Antibody Fv variants against an archaeal PRC-barrel domain-containing protein

Target sequence: MAVFANEVMGRDVVDSHNEKLGEITDLIIDKLSGSVTQIVVVLEGNLDPTLLPWDYRDGRMMIPIDDVARISNRIHLRK

Starting Fv, numbered sequentially along each chain (H: marks heavy-chain residues, L: light-chain residues, and target residues have no prefix): VH: QVQLVESGGVVVQPGGSLRLSCAASGFTFSDHFMHWVRQAPGKGLEWVSLISDDGTRIHYSDSVKGRFTISRDNSKNSLYLQMNSLRTEDTALYYCAKAPSSPLHLTVLEAWGQGTLVTVSS VL: QSVLTQPPSASGTPGQRVTISCSGSSAEIAKVDVNWYQHLPGTAPKLLIYSNNKRPSGVPDRFSGSKSGTSASLAISGLQSEDEADYYCAAWVIGINHVFGGGTKLTVL

A model of the two together, with the target as the first chain:
Amino acid sequence: MAVFANEVMGRDVVDSHNEKLGEITDLIIDKLSGSVTQIVVVLEGNLDPTLLPWDYRDGRMMIPIDDVARISNRIHLRK
Amino acid sequence: QVQLVESGGVVVQPGGSLRLSCAASGFTFSDHFMHWVRQAPGKGLEWVSLISDDGTRIHYSDSVKGRFTISRDNSKNSLYLQMNSLRTEDTALYYCAKAPSSPLHLTVLEAWGQGTLVTVSS
Amino acid sequence: QSVLTQPPSASGTPGQRVTISCSGSSAEIAKVDVNWYQHLPGTAPKLLIYSNNKRPSGVPDRFSGSKSGTSASLAISGLQSEDEADYYCAAWVIGINHVFGGGTKLTVL
Repeated sequence: MAVFANEVMGRDVVDSHNEKLGEITDLIIDKLSGSVTQIVVVLEGNLDPTLLPWDYRDGRMMIPIDDVARISNRIHLRK
Repeated sequence: QVQLVESGGVVVQPGGSLRLSCAASGFTFSDHFMHWVRQAPGKGLEWVSLISDDGTRIHYSDSVKGRFTISRDNSKNSLYLQMNSLRTEDTALYYCAKAPSSPLHLTVLEAWGQGTLVTVSS
Repeated sequence: QSVLTQPPSASGTPGQRVTISCSGSSAEIAKVDVNWYQHLPGTAPKLLIYSNNKRPSGVPDRFSGSKSGTSASLAISGLQSEDEADYYCAAWVIGINHVFGGGTKLTVL
């Protein structure tokens, strides 16, 4: 099934235990393939990005799309 | 059941070196951040270091930075602490501890070993 | 100056409710989760409370945690003799690393 990108903006991003890690604010699209490669997440303030395995810059975490398990009213990570 | 067993604690002179080990069983070791925490005699708990599940992210307390090196071997389910330039204030019971696999709880110490005693004394 | 400050001791009688405070010295403590550990000397420390107020499996519901601003509190209701132990609050503070409070020795009278 498919969903519009603007409909997922602002949804909670959650771990495999349904606990909130942050909110999606953007998508990264590869210009050559047209594929979504990453989601852009603003982390909850209690999380230290230096511990997480993902790229972090300018207050935003870049999570590879391969780490997304499914999209519902929330975005579920595999971990 | 989760087990963490520390070893390698002995009496050593100031300026010496020592390597501690922690053998893990009962969980998928390669999915979990691991920590070292110590307790000096008559004192409280002091965090020492952590290492990420794949070994790529490492943090040290200021009291040990530059002298201690944390490492892991996921193929052997083992965590290590190489301690160099030891000081008398490093005398403590050293615990290893595991965090949950959740990215939200990487610093929650959900299971601990019984500890190994390091004594730094002339 | 400690980042997390606990009273060095607390006491109660069986059946009473006891609270142990944990005061943060910086505004950063308001932003982060506080965990609590129970340590009976001669044994491994045990996770008691995580994420301010959550209990791991196997911890009795007479243990509860709370946090308001830079202050956290552990409450033990229905105090029992086996609750006699050292209790530590702890947090991961962005820019500092993992910190423990100084510990509180709880005596059951």

All structures and effects on binding here are a model's predictions, not measurements.

1. Does isoleucine in place of H:Leu104, with leucine in place of L:His98, help or hurt predicted binding relative to the starting design, our first reference? H:Leu104, in CDR-H3, rests against Asp15, Glu19, Leu21 and Leu47, while L:His98 has no stable contact. Neither, so the reference stays. Isoleucine keeps all but the Asp15 contact, probably because a similar hydrocarbon suits the target's leucines equally well. L:Leu98 makes no lasting contact either.

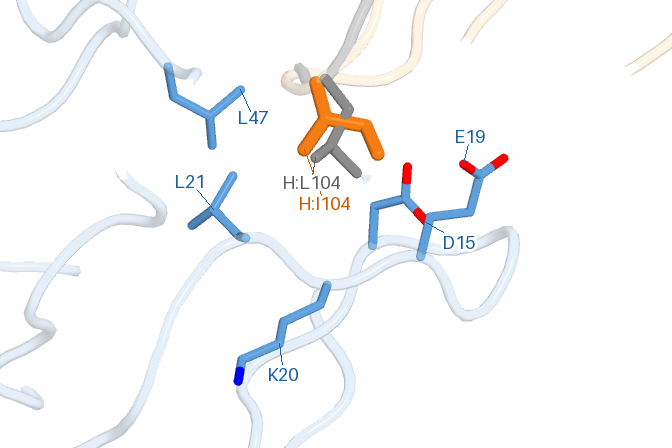
Isoleucine in place of H:Leu104 near Asp15, Glu19, Leu21 and Leu47, with the old side chain gray, the new one orange and target residues blue. Here and below, any dashes link polar atoms that lie close in one sampled model; the description keeps to bonds found in a majority of the models.

2. Is the variant with threonine in place of H:Asp53 and leucine in place of L:Ile94 a weaker or stronger partner? H:Asp53, in CDR-H2, grazes Lys79, and L:Ile94, in CDR-L3, leans on Asp48. Weaker, the prediction says. Threonine loses Lys79, leucine still meets Asp48, and the salt bridge from L:Lys54 to Glu19 disappears. Either the lost negative charge or the different branching at L:94 could be responsible.

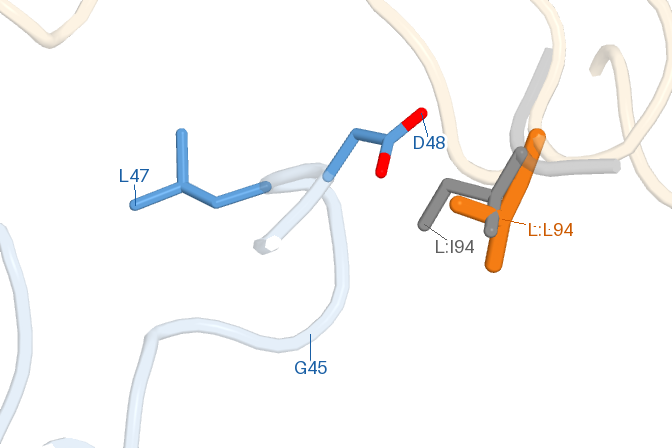
Leucine in place of L:Ile94 near Gly45, Leu47 and Asp48.

3. How does the variant with tyrosine in place of H:Arg57 and glutamate in place of H:Leu106 fare against the reference? Both original residues touch Leu51, and the arginine also lies against Leu52 and hydrogen-bonds to its backbone. It fares far worse in the prediction. No reliable pose emerges, so the new contacts are unknown. A charge beside the nonpolar Leu51 is plausibly costly, though the tyrosine may share the blame.

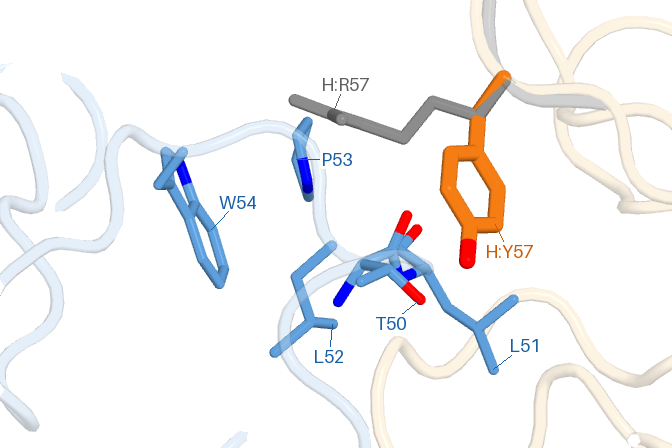
Tyrosine in place of H:Arg57, overlaid on the earlier design's pose, near Thr50, Leu51, Leu52 and Pro53.

4. Before I order serine in place of H:Pro103 with alanine in place of H:Leu106, does the pair hurt binding? The proline sits against Asp15, Leu21 and Lys79, and the leucine against Leu51. No, it is predicted to help, and this variant becomes the reference. Serine only brushes Leu52, and alanine has no stable contact. H:Ser102 gains His17, but H:His59 leaves Leu51 and the L:Lys54 salt bridge goes. These contacts do not explain the gain; perhaps removing proline lets CDR-H3 settle differently.

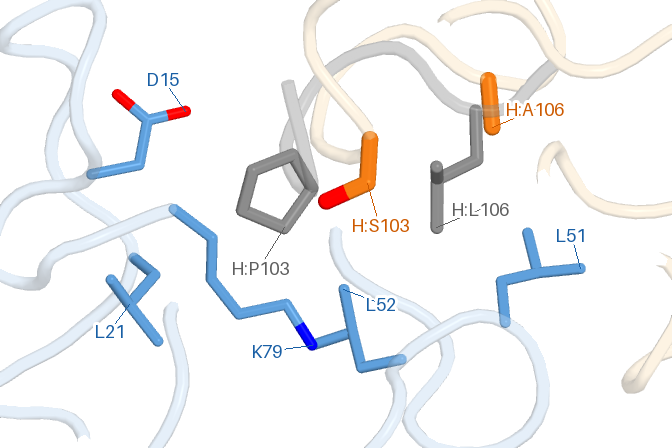
Serine in place of H:Pro103 and alanine in place of H:Leu106 near Asp15, Leu21, Leu51, Leu52 and Lys79.

5. Should the variant with arginine in place of H:Leu104 and leucine in place of L:Ile94 bind worse than the reference? H:Leu104 still covers Asp15, Glu19, Leu21 and Leu47, and L:Ile94 meets Asp48. Yes, it is expected to bind worse and is dropped. Arginine keeps all but Asp15 yet forms no salt bridge, so its charge may sit uncompensated beside the leucines. L:Leu94 stays on Asp48, but having now appeared in two weaker variants, it is also suspect.

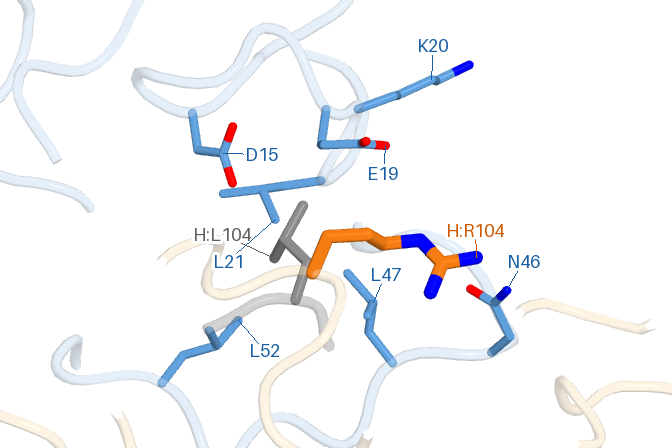
Arginine in place of H:Leu104 near Asp15, Glu19, Leu21 and Leu47.

6. True or false: tyrosine in place of both H:Leu104 and L:Trp92 changes predicted binding very little? The leucine occupies the patch around Leu21 and Leu47, while the CDR-L3 tryptophan contacts Asp48 and Leu51 and hydrogen-bonds to Asp48. True, and the reference stands. L:Tyr92 reproduces those contacts, presumably as another ring bearing a donor. H:Tyr104 holds the patch and hydrogen-bonds to Asn46 and, through its backbone, to Asp15. H:Ser103 gains bonds to Asp15 and Lys79, and H:His59 regains Leu51, but L:Asp33 loses its bond to Asn46. The added bonds bring no net benefit.

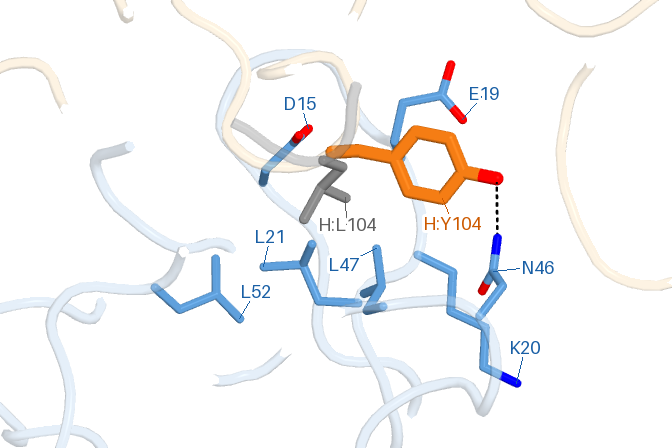
Tyrosine in place of H:Leu104 near Asp15, Glu19, Leu21, Asn46 and Leu47.

7. Does leucine in place of H:Ser103, with isoleucine in place of L:Val34, help or hurt? The serine only skims Leu52, and the CDR-L1 valine has no stable contact. It helps, according to the model, and both mutations enter the reference. H:Leu103 reaches Pro53, Trp54 and Lys79, although H:Ser102 slips off His17. Covering this largely nonpolar surface is the likely benefit, but L:Ile34, which makes no lasting contact, could contribute indirectly.

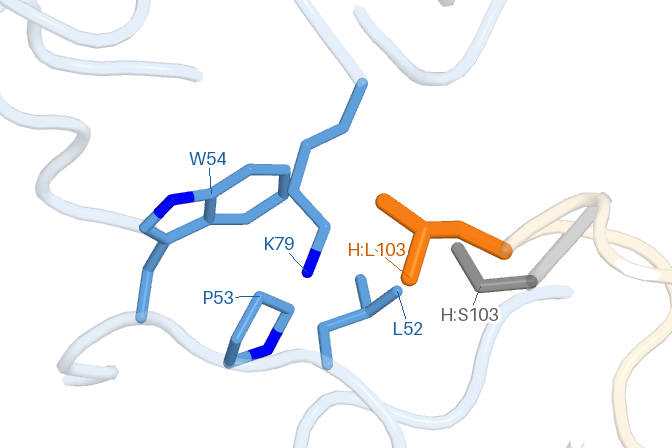
Leucine in place of H:Ser103 near Leu52, Pro53, Trp54 and Lys79.

8. Is the variant with tyrosine in place of H:Arg57 and glutamine in place of L:Asp33 a weaker or stronger partner? The arginine now runs along Leu51, Leu52 and Pro53, hydrogen-bonding to the Leu51 backbone, and the aspartate grazes Asn46. Weaker, by prediction. Tyrosine keeps Leu52 and Pro53 but loses Leu51 and the bond, while glutamine still grazes Asn46. A rigid ring may follow this surface less well than a flexible chain.

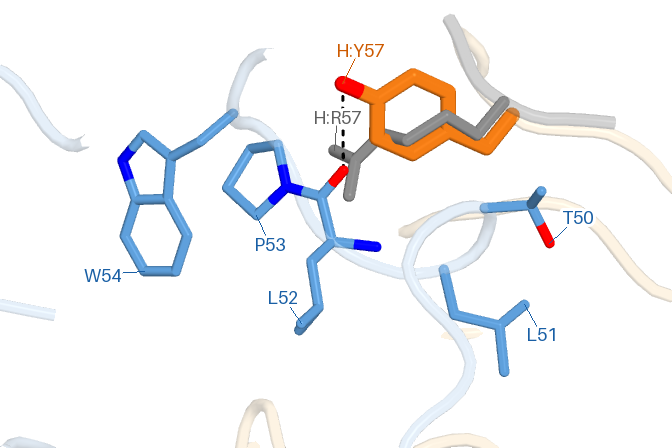
Tyrosine in place of H:Arg57 near Leu51, Leu52, Pro53 and Trp54.

9. How does threonine in place of H:His59, with tyrosine in place of L:Ile94, compare with the reference? The CDR-H2 histidine hydrogen-bonds to Thr50, and the isoleucine rests on Asp48. It fares worse in the model. Threonine, probably too short, loses the target. Tyrosine touches Asp48 and Pro49, and H:Arg57 shifts its backbone bond from Leu51 to Leu52. The lost Thr50 bond or the bulk at L:94 might account for the decline.

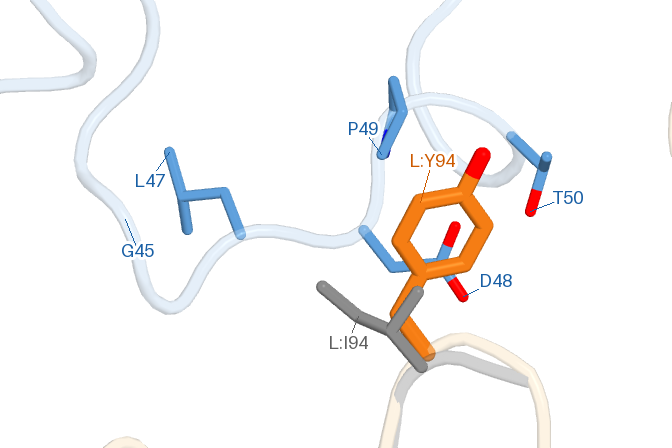
Tyrosine in place of L:Ile94 near Asp48, Pro49 and Thr50.

10. Before arginine in place of H:His105 and proline in place of L:Ile94 go on the order sheet, do they hurt binding? The histidine touches and hydrogen-bonds to Glu19, and the isoleucine touches Asp48. No, the predicted effect is essentially neutral, and neither is kept. Arginine forms a salt bridge with Glu19, proline stays against Asp48, and H:Ser102 regains His17. Trading one polar link for another may offer little when water competes for both.

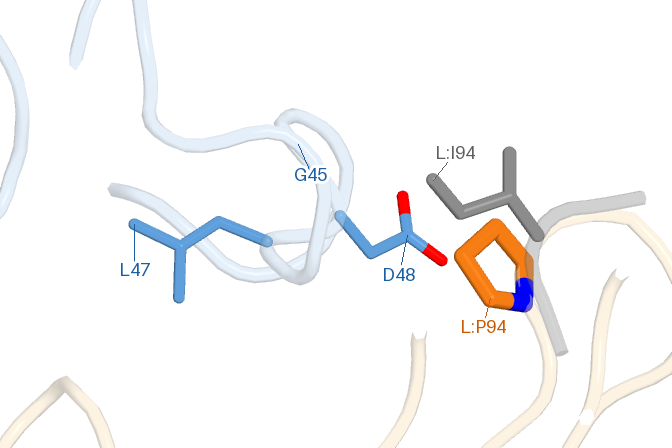
Proline in place of L:Ile94 near Gly45, Leu47 and Asp48.

11. Should we expect worse binding with leucine in place of H:Arg57 and serine in place of L:Asp33? The arginine spans Leu51 to Pro53 with its backbone bond, and the aspartate just reaches Asn46. No, it should bind about the same as the reference, which stays. Leucine keeps Leu51 and Leu52, and serine loses Asn46. H:His59 gains a bond to the Thr50 backbone, while H:Leu103 leaves Pro53. Nonpolar contact at H:57 can apparently stand in for arginine's charge and hydrogen bond.

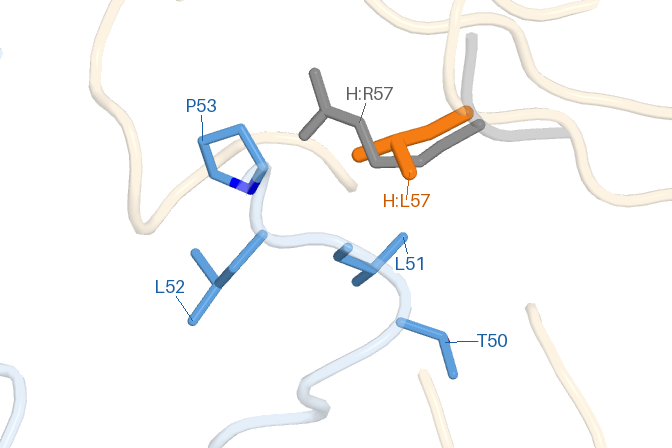
Leucine in place of H:Arg57 near Thr50, Leu51, Leu52 and Pro53.

12. True or false: lysine in place of H:Arg57, with leucine in place of H:Ser102, changes predicted binding very little? The arginine lies along Leu51 to Pro53, and the serine lightly touches Asp15, His17 and Glu19. True, so nothing is carried forward. Lysine only skims Thr50, Leu52 and Pro53, while leucine settles against His17. H:Leu103 loses Lys79, and H:Leu104 loses Asp15. The His17 contact may offset these losses, or arginine's close fit may simply be dispensable.

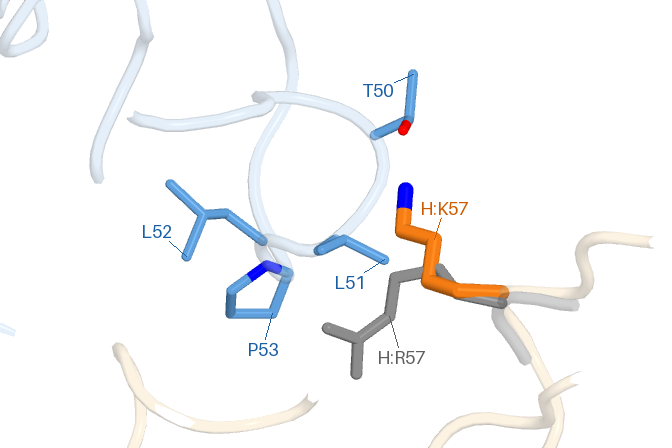
Lysine in place of H:Arg57 near Thr50, Leu51, Leu52 and Pro53.

13. Does isoleucine in place of H:Leu104, with leucine in place of H:Ala106, help or hurt? H:Leu104 touches Asp15, Glu19, Leu21 and Leu47, and the alanine has no stable contact. It helps in the prediction, giving a new reference. Isoleucine again gives up only Asp15, and the restored H:Leu106 meets Leu51, as does H:His59. H:Ser101 and H:Ser102 gain hydrogen bonds to His17 and Asp15, respectively, while H:Leu103 leaves Pro53 and H:His105 loses its Glu19 bond. Covering Leu51 may help, but alanine at H:106 also featured in an improvement, so the surrounding loop probably matters.

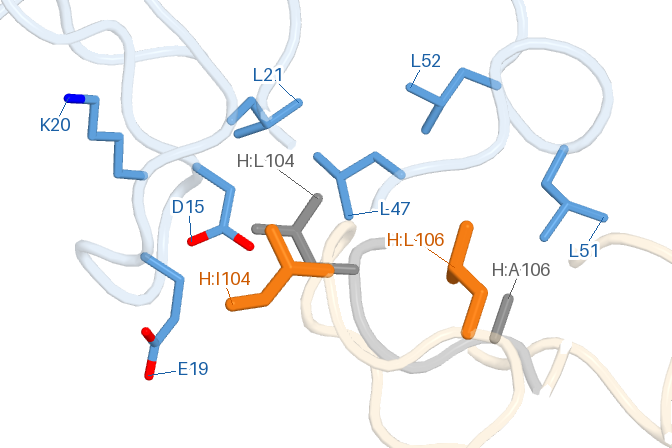
Isoleucine in place of H:Leu104 and leucine in place of H:Ala106 near Glu19, Leu21, Leu47 and Leu51.

14. Is the variant with tyrosine in place of H:Asp31 and glutamate in place of H:Asp53 a weaker or stronger partner? H:Asp31, in CDR-H1, has no stable contact, while H:Asp53 now forms a salt bridge with Lys79. Apparently neither, going by the model, and the reference holds. Neither new residue engages the target steadily, which suggests that the salt bridge contributes little.

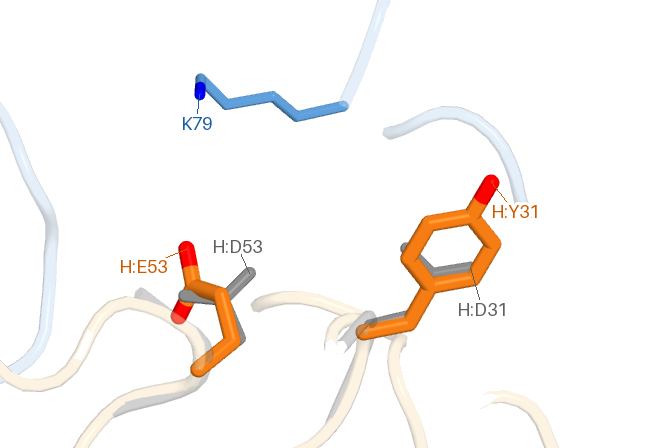
Glutamate in place of H:Asp53 and tyrosine in place of H:Asp31, shown with Lys79.

15. How does the variant with tyrosine in place of H:Arg57 and aspartate in place of H:Ser102 fare? The arginine covers Leu51 to Pro53 and bonds to the Leu52 backbone, while the serine bonds to Asp15 and touches His17. Its predicted binding is worse than the reference's. Tyrosine again keeps only Leu52 and Pro53, and H:His59 loses its Thr50 bond. Aspartate touches His17 and Glu19, bringing its charge close to the acidic Asp15 and Glu19. Both repulsion and an ill-fitting ring are plausible causes.

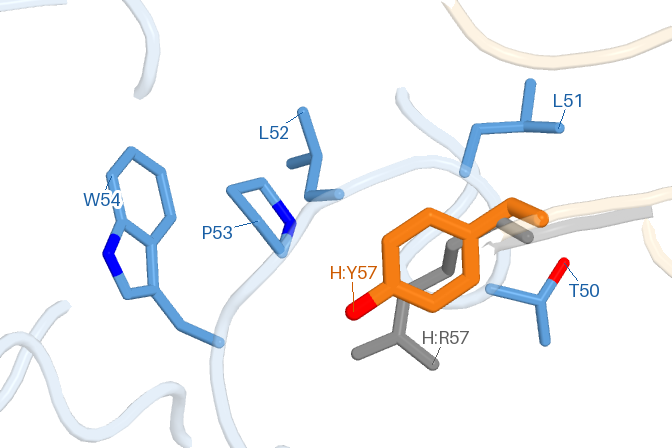
Tyrosine in place of H:Arg57 near Thr50, Leu51, Leu52 and Pro53.

16. Before I order tyrosine in place of both H:Ser102 and L:Trp92, does that hurt binding? The serine bonds to Asp15 and touches His17, and the tryptophan bonds to Asp48 and contacts Asp48 and Leu51. Yes, predicted binding suffers badly. L:Tyr92 preserves those contacts, while H:Tyr102 keeps His17 but loses the Asp15 bond, and H:Ser101 loses its bond to His17. Since L:Tyr92 and H:Leu102 each appeared in neutral variants, a large ring disturbing the loop at H:102 is the likelier cause.

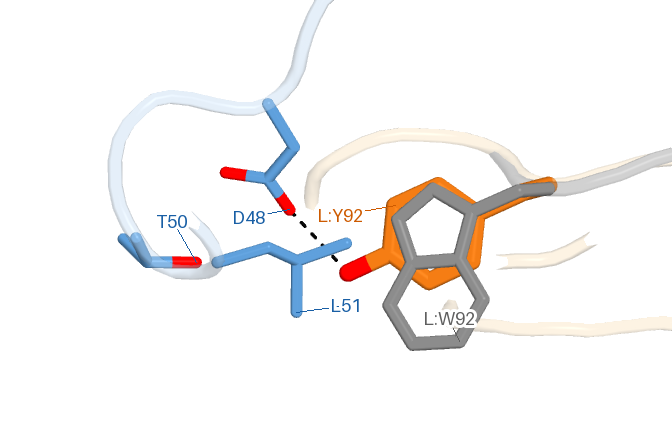
Tyrosine in place of L:Trp92 near Asp48, Thr50 and Leu51.

17. Should the variant with asparagine in place of L:Asp33 and proline in place of L:Ile94 bind worse than the reference? The aspartate hydrogen-bonds to Asn46, and the isoleucine sits on Asp48. No, it is expected to bind about the same and is not adopted. Asparagine only grazes Asn46, proline keeps Asp48, and H:His59 leaves Leu51. The Asn46 bond seems expendable, and compact proline again appears tolerated.

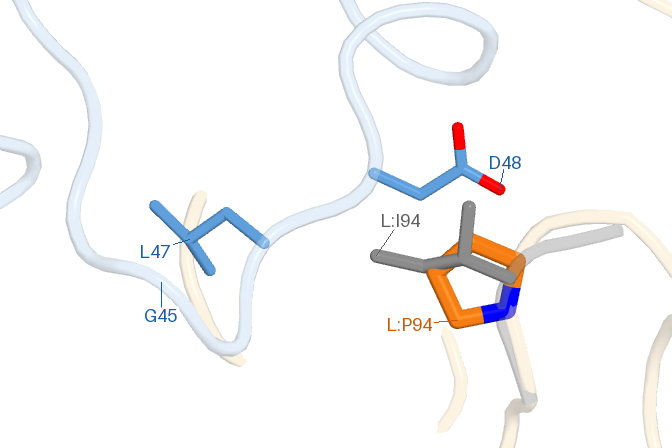
Proline in place of L:Ile94 near Gly45, Leu47 and Asp48.

The best design is variant 13, predicted to bind far better than the start, with a confidently modelled interface. It carries leucine in place of H:Pro103, isoleucine in place of H:Leu104 and isoleucine in place of L:Val34.

Final sequence: VH: QVQLVESGGVVVQPGGSLRLSCAASGFTFSDHFMHWVRQAPGKGLEWVSLISDDGTRIHYSDSVKGRFTISRDNSKNSLYLQMNSLRTEDTALYYCAKAPSSLIHLTVLEAWGQGTLVTVSS VL: QSVLTQPPSASGTPGQRVTISCSGSSAEIAKVDINWYQHLPGTAPKLLIYSNNKRPSGVPDRFSGSKSGTSASLAISGLQSEDEADYYCAAWVIGINHVFGGGTKLTVL

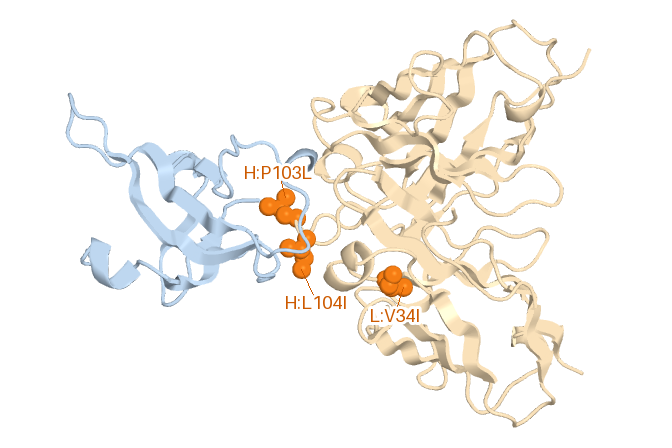
The final complex, with the target pale blue, the binder pale orange and side chains that differ from the start as orange spheres.

What does this target want from a binder? The predictions favor covering its nonpolar patches, though paired mutations leave individual credit uncertain. Leu51 is surrounded by H:Phe33, H:Leu50, H:Arg57, H:His59, H:Leu106 and L:Trp92. Leucine suits H:103, against Leu21, Leu52, Trp54 and Lys79, while isoleucine, leucine or tyrosine suits H:104, against Leu21 and Leu47.

Around these patches, the predictions favor serines at H:101 and H:102 for His17 and Asp15, histidine at H:59 for Thr50, and a hydrogen-bonding aromatic at L:92 with isoleucine or proline at L:94 for Asp48. H:57 accepts arginine, lysine or leucine. Salt bridges to Glu19 and Lys79 seem to add little.

The choices to avoid, each seen only in variants predicted to be weaker, are tyrosine at H:57, aspartate or tyrosine at H:102, arginine at H:104, glutamate at H:106, and leucine or tyrosine at L:94.